# Mutating a minibinder against a bacterial glutaredoxin family protein

The target, a bacterial glutaredoxin family protein: MAQVTVYHQPGCAPCHAVMEYLSRHNVPFTEKNIRTDAQALQELIGLGYSATPVTRIDDQVVLGFDPARLESALRNAGLLS

The starting binder: GIVEELKDEFLKAMNAVNEDDDDDEKIYGDEEGAKLIVEYVMEKAKKKVDDPEDEEKVRAKVRKTLRKLVDNAKEEKAERKAKKG

The predicted pose of the binder on its target:
Amino acid sequence: MAQVTVYHQPGCAPCHAVMEYLSRHNVPFTEKNIRTDAQALQELIGLGYSATPVTRIDDQVVLGFDPARLESALRNAGLLS
Amino acid sequence: GIVEELKDEFLKAMNAVNEDDDDDEKIYGDEEGAKLIVEYVMEKAKKKVDDPEDEEKVRAKVRKTLRKLVDNAKEEKAERKAKKG
């Protein structure tokens, strides 16, 4: 089963929008708060990103709240019928 | 100190790139977030060098990582503009 991770931070409205989108489509995901989880922040920085949300879907990365890219990445990973 | 100096350099470069982006999406959009980025990058850089007291090597490694973040933000912004054109 494909893995989905959402990196987020407090007060990030588009982060909530991503997580709501995934929940509505019954996509299980791991959330990581980059303000309280030092390793999560380091993972983002290591990938070269400095903003949230970042959604990882297997080997795909979707930056920001982008429903079209989220849908495409989820379909590519077999998480949407 | 070194953290504040590198934070100021990073913020100056990033603010030149991200004029239009909302602060609630930027990790560096507030002082705490900017400090967290630099502190973690510096902590990682210190673990990779044999002598953490060698400030020149630590600064060089930190600047390299921070430059990558700036360059990526630049590329993302340019890509978004090309799609709108």
């Amino acid at each position: 089963m494909a893995q989905v991770t959402v990196y987020h931070q407090p007060g990030c409205a588009p982060c909530h929008a991503v997580m709501e989108y995934l929940s509505r489509h019954n996509v299980p995901f791991t959330e990581k708060n980059i303000r309280t989880d030092a390793q999560a922040l380091q993972e983002l920085i290591g990938l070269g990103y400095s903003a949230t949300p970042v959604t990882r879907i297997d080997d795909q990365v979707v930056l920001g709240f982008d429903p079209a890219r989220l849908e495409s990445a989820l379909r590519n990973a077999g998480l949407l019928s | 100190g070194i953290v504040e100096e590198l934070k100021d350099e990073f913020l100056k470069a990033m603010n030149a790139v991200n004029e239009d982006d909302d602060d609630d999406e930027k990790i560096y959009g507030d002082e705490e977030g900017a400090k967290l980025i630099v502190e973690y990058v510096m902590e990682k850089a210190k673990k990779k060098v044999d002598d953490p007291e060698d400030e020149e090597k630590v600064r060089a490694k930190v600047r390299k990582t921070l430059r990558k973040l700036v360059d990526n933000a630049k590329e993302e912004k340019a890509e978004r503009k090309a799609k709108k054109g």

The site gathers several target loops, carrying Q9, R35 and the stretch from G48 to T52, beside a helix bearing L41 and I45 and a strand bearing L63. The starting binder lays the loop between its first two helices across this surface and rests helices 2 and 3 alongside. Every structure and effect on binding here comes from computational prediction, and none has been measured.

Each variant is compared with its parent, the best design up to that point.

## D to K at position 24

The variant with D to K at position 24 is predicted to bind the target better than the parent. In the binder's loop, D24 only grazes the target, whereas K24 lies against target A51 and L63. Neighbouring D23 gains packing and a backbone hydrogen bond with target F65, while E25 leaves target P14. Lysine's long aliphatic stem may suit these nonpolar residues, or shedding a charge from a very acidic loop may help. K24 is carried forward.

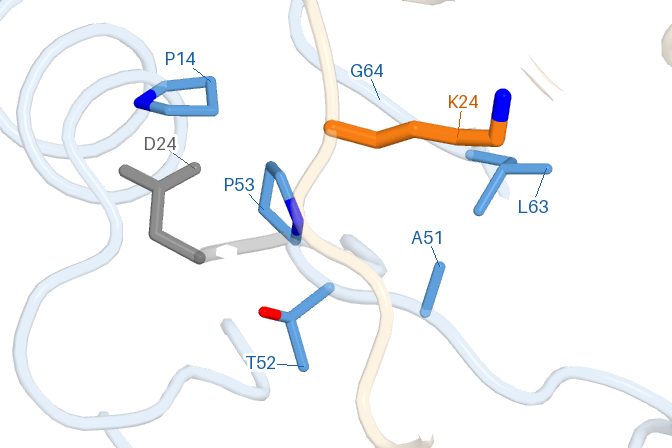
D to K at position 24 near target A51 and L63, with the old binder laid onto the new pose, the old side chain gray, the new one orange and target residues blue. Throughout, dashed lines are the polar contacts of just the one model drawn; a bond that most other predictions lack is treated as absent in the text.

## I to P at position 27

With I to P at position 27, interaction with the target is expected to be disfavoured. The loop's I27 packs against target I34, L44 and S50 to T52, and its backbone hydrogen-bonds to R35 and S50. The binder shifts, and P27 meets target Q9 and C12 instead. Proline lacks both isoleucine's reach and an amide hydrogen, which probably costs the loop an anchor.

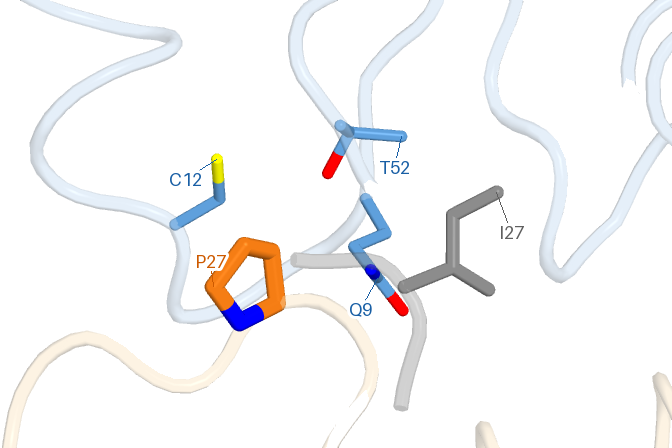
I to P at position 27 near target Q9, C12 and T52, with the old binder laid onto the new pose.

## E to G at position 25

Upon mutating E to G at position 25, the complex is predicted to form less readily. Glycine keeps the backbone hydrogen bonds to target Q9 and T52 but loses the packing on C12. Binder D23 and K24 also let go of target F65 and A51, so the added flexibility may loosen the loop.

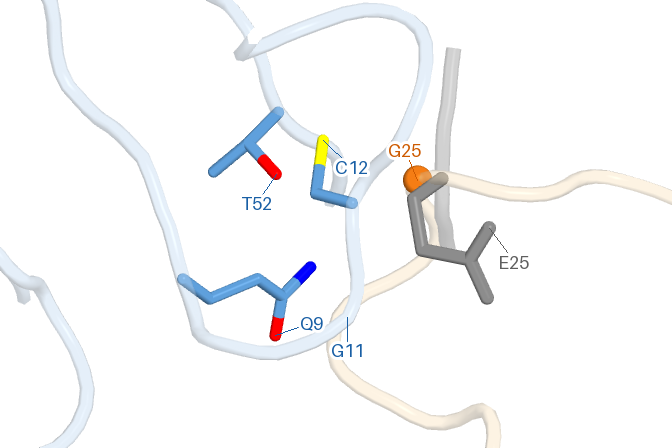
E to G at position 25 beside target Q9, C12 and T52.

## E to Q at position 79

Next is E to Q at position 79, which leaves predicted binding essentially unaffected. Neither residue, on binder helix 3, makes a lasting contact with the target, so the charge seems dispensable in this parent. E79 stays.

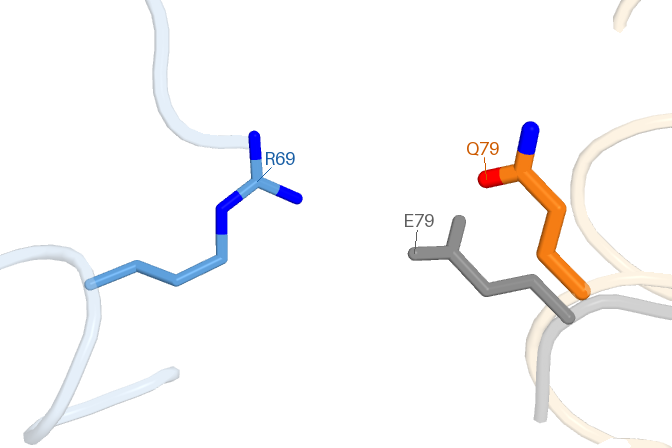
E to Q at position 79, with target R69.

## D to L at position 30

The variant with D to L at position 30 is modelled as a far worse binder than the parent. D30, in the binder's loop, forms a salt bridge with target R35. Leucine cannot, and it settles against target I34, S50 and A51 as the binder moves and the contacts of D23 with target F65 disappear. The new packing apparently cannot replace a charge pair that helps position the loop.

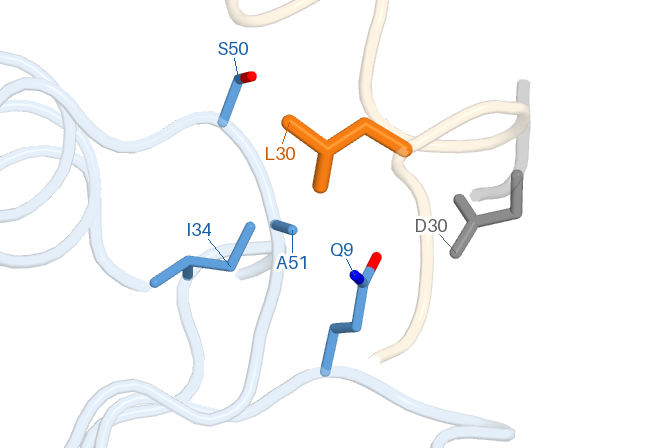
D to L at position 30 near target I34, S50 and A51, with the old binder laid onto the new pose.

## D to E at position 23

Under D to E at position 23, the computed interaction is about as favourable as before. This loop residue stops packing on target F65 but keeps its backbone hydrogen bond there, a bond either acid can make. The parent stands.

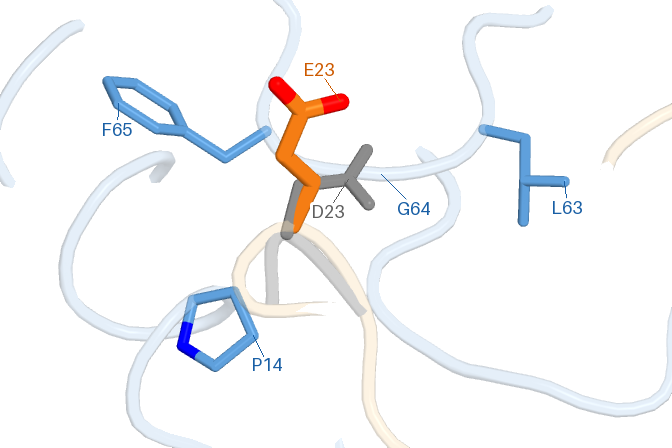
D to E at position 23 beside target G64 and F65.

## Y to F at position 40

After Y to F at position 40, the complex is expected to form less readily. Both rings pack from binder helix 2 against target Q42 and I45, and the only contact lost is between binder I27 and target T52. The contacts do not explain why removing the hydroxyl matters.

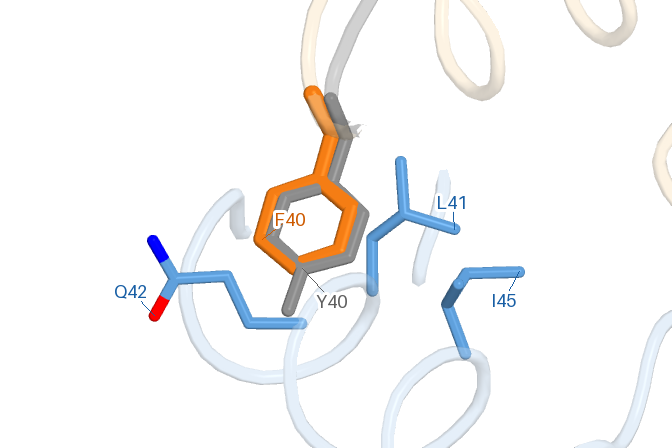
Y to F at position 40 against target L41, Q42 and I45.

## K to I at position 26 and Y to V at position 40

Here K to I at position 26 is paired with Y to V at position 40, and predicted binding is about unchanged. K26 hardly meets the target, while I26 packs on target L63 in a shifted pose. V40 retains target Q42 and I45 and adds L41. The backbone bond to target F65 passes from binder D23 to E25. Gains and losses may cancel, but the two mutations cannot be separated, and neither is kept.

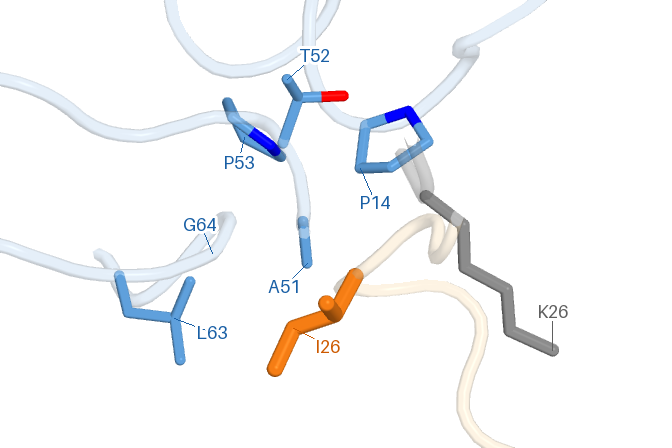
K to I at position 26 near target A51, T52 and L63, with the old binder laid onto the new pose.

## L to V at position 69 and N to W at position 72

Combining L to V at position 69 with N to W at position 72 gives a far worse predicted binder. In the parent's helix 3, L69 packs on target I45, G48 and Y49, and N72 hydrogen-bonds to the G48 backbone. The variant cannot be placed reliably on the target. Valine may be too short, or tryptophan too bulky for so close an approach, and either or both could be responsible.

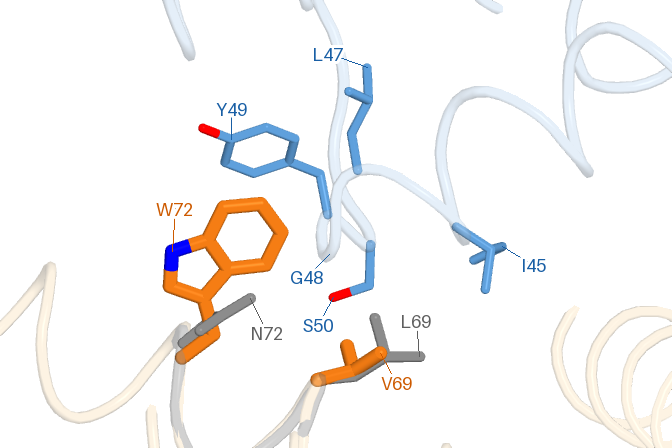
L to V at position 69 and N to W at position 72 near target I45, G48 and Y49, with the variant laid onto the parent's pose.

## K to N at position 24

With K to N at position 24, the modelled interaction is much the same. Asparagine gives up lysine's packing on target A51 and L63 and finds no stable replacement. The earlier gain may therefore owe more to removing aspartate than to that packing. K24 remains.

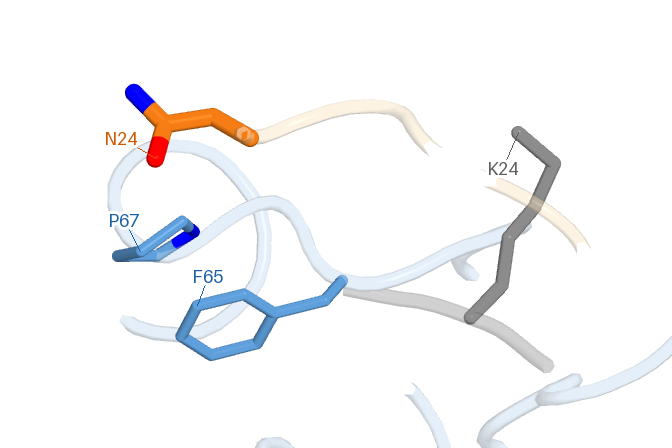
K to N at position 24 with target F65 and P67, the old binder laid onto the new pose.

## F to H at position 10

Upon mutating F to H at position 10, the complex is predicted to form more readily. F10, on binder helix 1, has no persistent target contact, but histidine hydrogen-bonds to target S50. The pose shifts: binder I27 reaches target L63 and Y28 engages Q9, while D23 and K24 release F65 and A51. A polar ring that can pair with the serine plausibly favours this arrangement. H10 joins the parent.

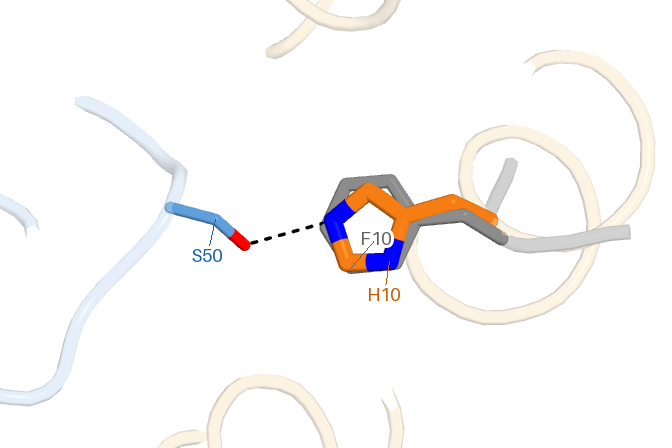
F to H at position 10 beside target S50, with the old binder laid onto the new pose.

## G to V at position 29 and K to A at position 83

Together, G to V at position 29 and K to A at position 83 enhance predicted binding. In the loop, G29 brushes target Q9 and V29 merely brushes S50, while binder H10 now packs on S50 too. On helix 3, alanine removes a positive charge that sat close to target R69. Less repulsion and a stiffer loop are both plausible causes, and neither is tested alone. Both mutations are carried forward.

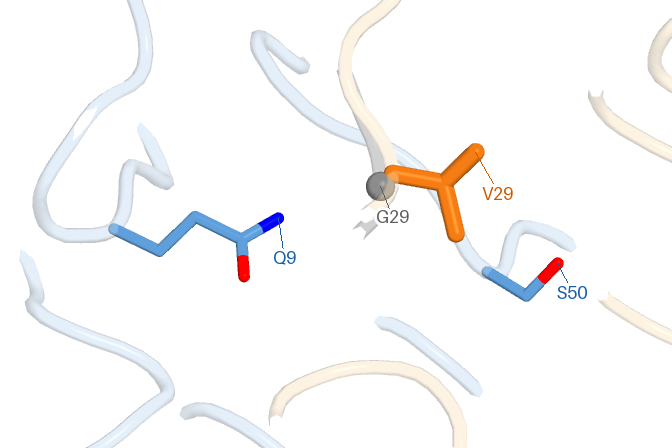
G to V at position 29 near target Q9 and S50.

## L to F at position 36

The variant with L to F at position 36 is computed to bind less well than the parent. Both side chains pack from binder helix 2 on target R35. Elsewhere, binder K24 meets target F65, and binder R80 moves its hydrogen bond from the backbone of target F65 to that of L63. The rigid ring may fit the arginine less well, though the contacts give no clear cause.

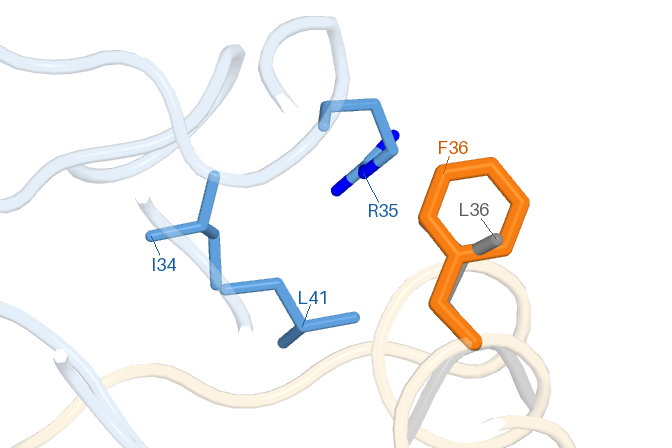
L to F at position 36 beside target I34, R35 and L41.

## E to A at position 19

Under E to A at position 19, interaction with the target is expected to be unaffected. This helix 1 position holds no steady contact with either residue. Binder R80 loses its bonds to target F65 and D66 without evident cost, which suggests they are not decisive. E19 is retained.

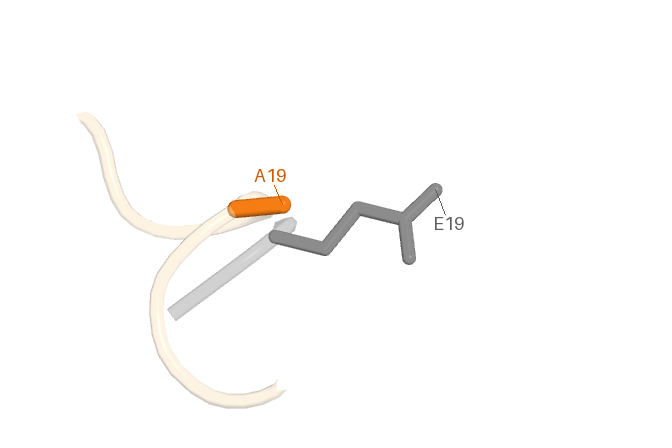
E to A at position 19, with no target residue close enough to draw.

## L to N at position 36

After L to N at position 36, the modelled complex forms less readily. Asparagine only skims target R35 and L41, binder Y28 leaves target P14, and binder R80 loses its bond to target F65. With phenylalanine also faring worse, the arginine's aliphatic stem seems to prefer a medium-sized nonpolar partner.

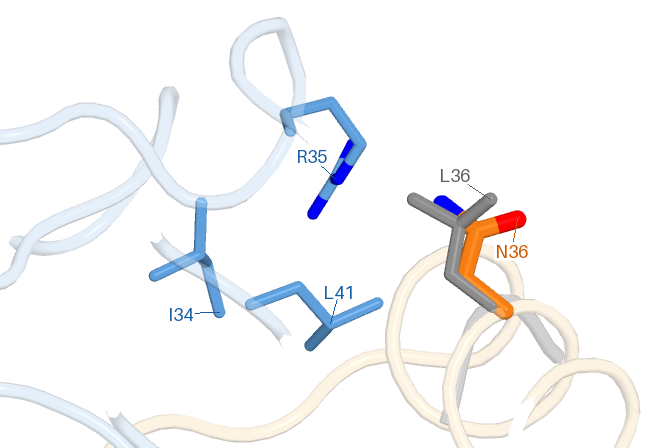
L to N at position 36 beside target I34, R35 and L41.

## K to R at position 44

The mutation K to R at position 44 leaves expected binding about where it was. It preserves the charge at a helix 2 position where neither residue steadily engages the target, and it is not kept.

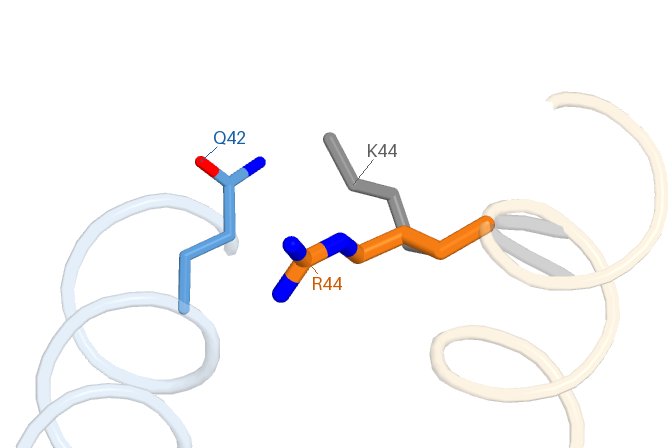
K to R at position 44, with target Q42.

## The resulting design

The best design overall: GIVEELKDEHLKAMNAVNEDDDDKEKIYVDEEGAKLIVEYVMEKAKKKVDDPEDEEKVRAKVRKTLRKLVDNAKEEKAERKAAKG

It carries H10, K24, V29 and A83. Its interface is confidently modelled, and it is predicted to bind far better than the starting design.

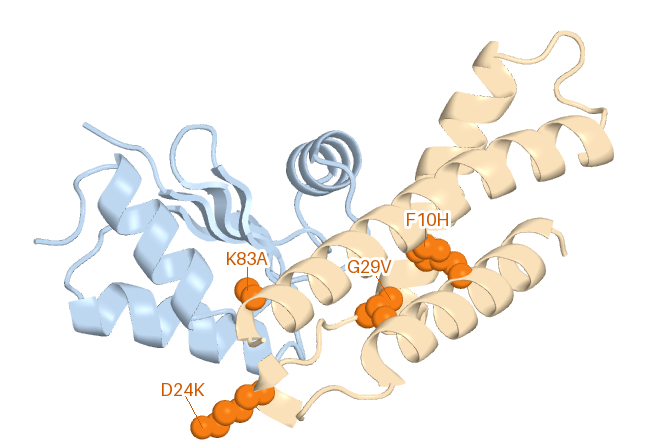
The final complex, with the target pale blue, the binder pale orange and the side chains that differ from the start as orange spheres.

## What this target wants from a binder

The predictions favour a binder that pairs charge with target R35 and packs closely around I45 to T52. At R35, that means an acid at binder position 30, joined in the final model by E32, and leucine at 36 in preference to an aromatic or small polar residue. In the loop, nonpolar I27 lies on target A51 and L63, while Y28 covers Q9, G11, C12 and P14 and pairs backbones with T52. Histidine at 10 supplies a hydrogen bond to target S50.

Binder I37 and Y40 cover target I45, with tyrosine preferred to phenylalanine. L69 and the compact, polar N72 meet target G48 and Y49, although they are tested only as a pair. Further along helix 3, E76 and E79 form salt bridges with target R69, and R80 with D66, but the variants do not show the bridges to be essential.

The predictions argue against proline at binder position 27, glycine at 25, leucine at 30, valine at 69 combined with tryptophan at 72, and aspartate at 24. They may also disfavour positive charge beside target R69. The substitutions tried at 19, 23, 44 and 79 make little predicted difference.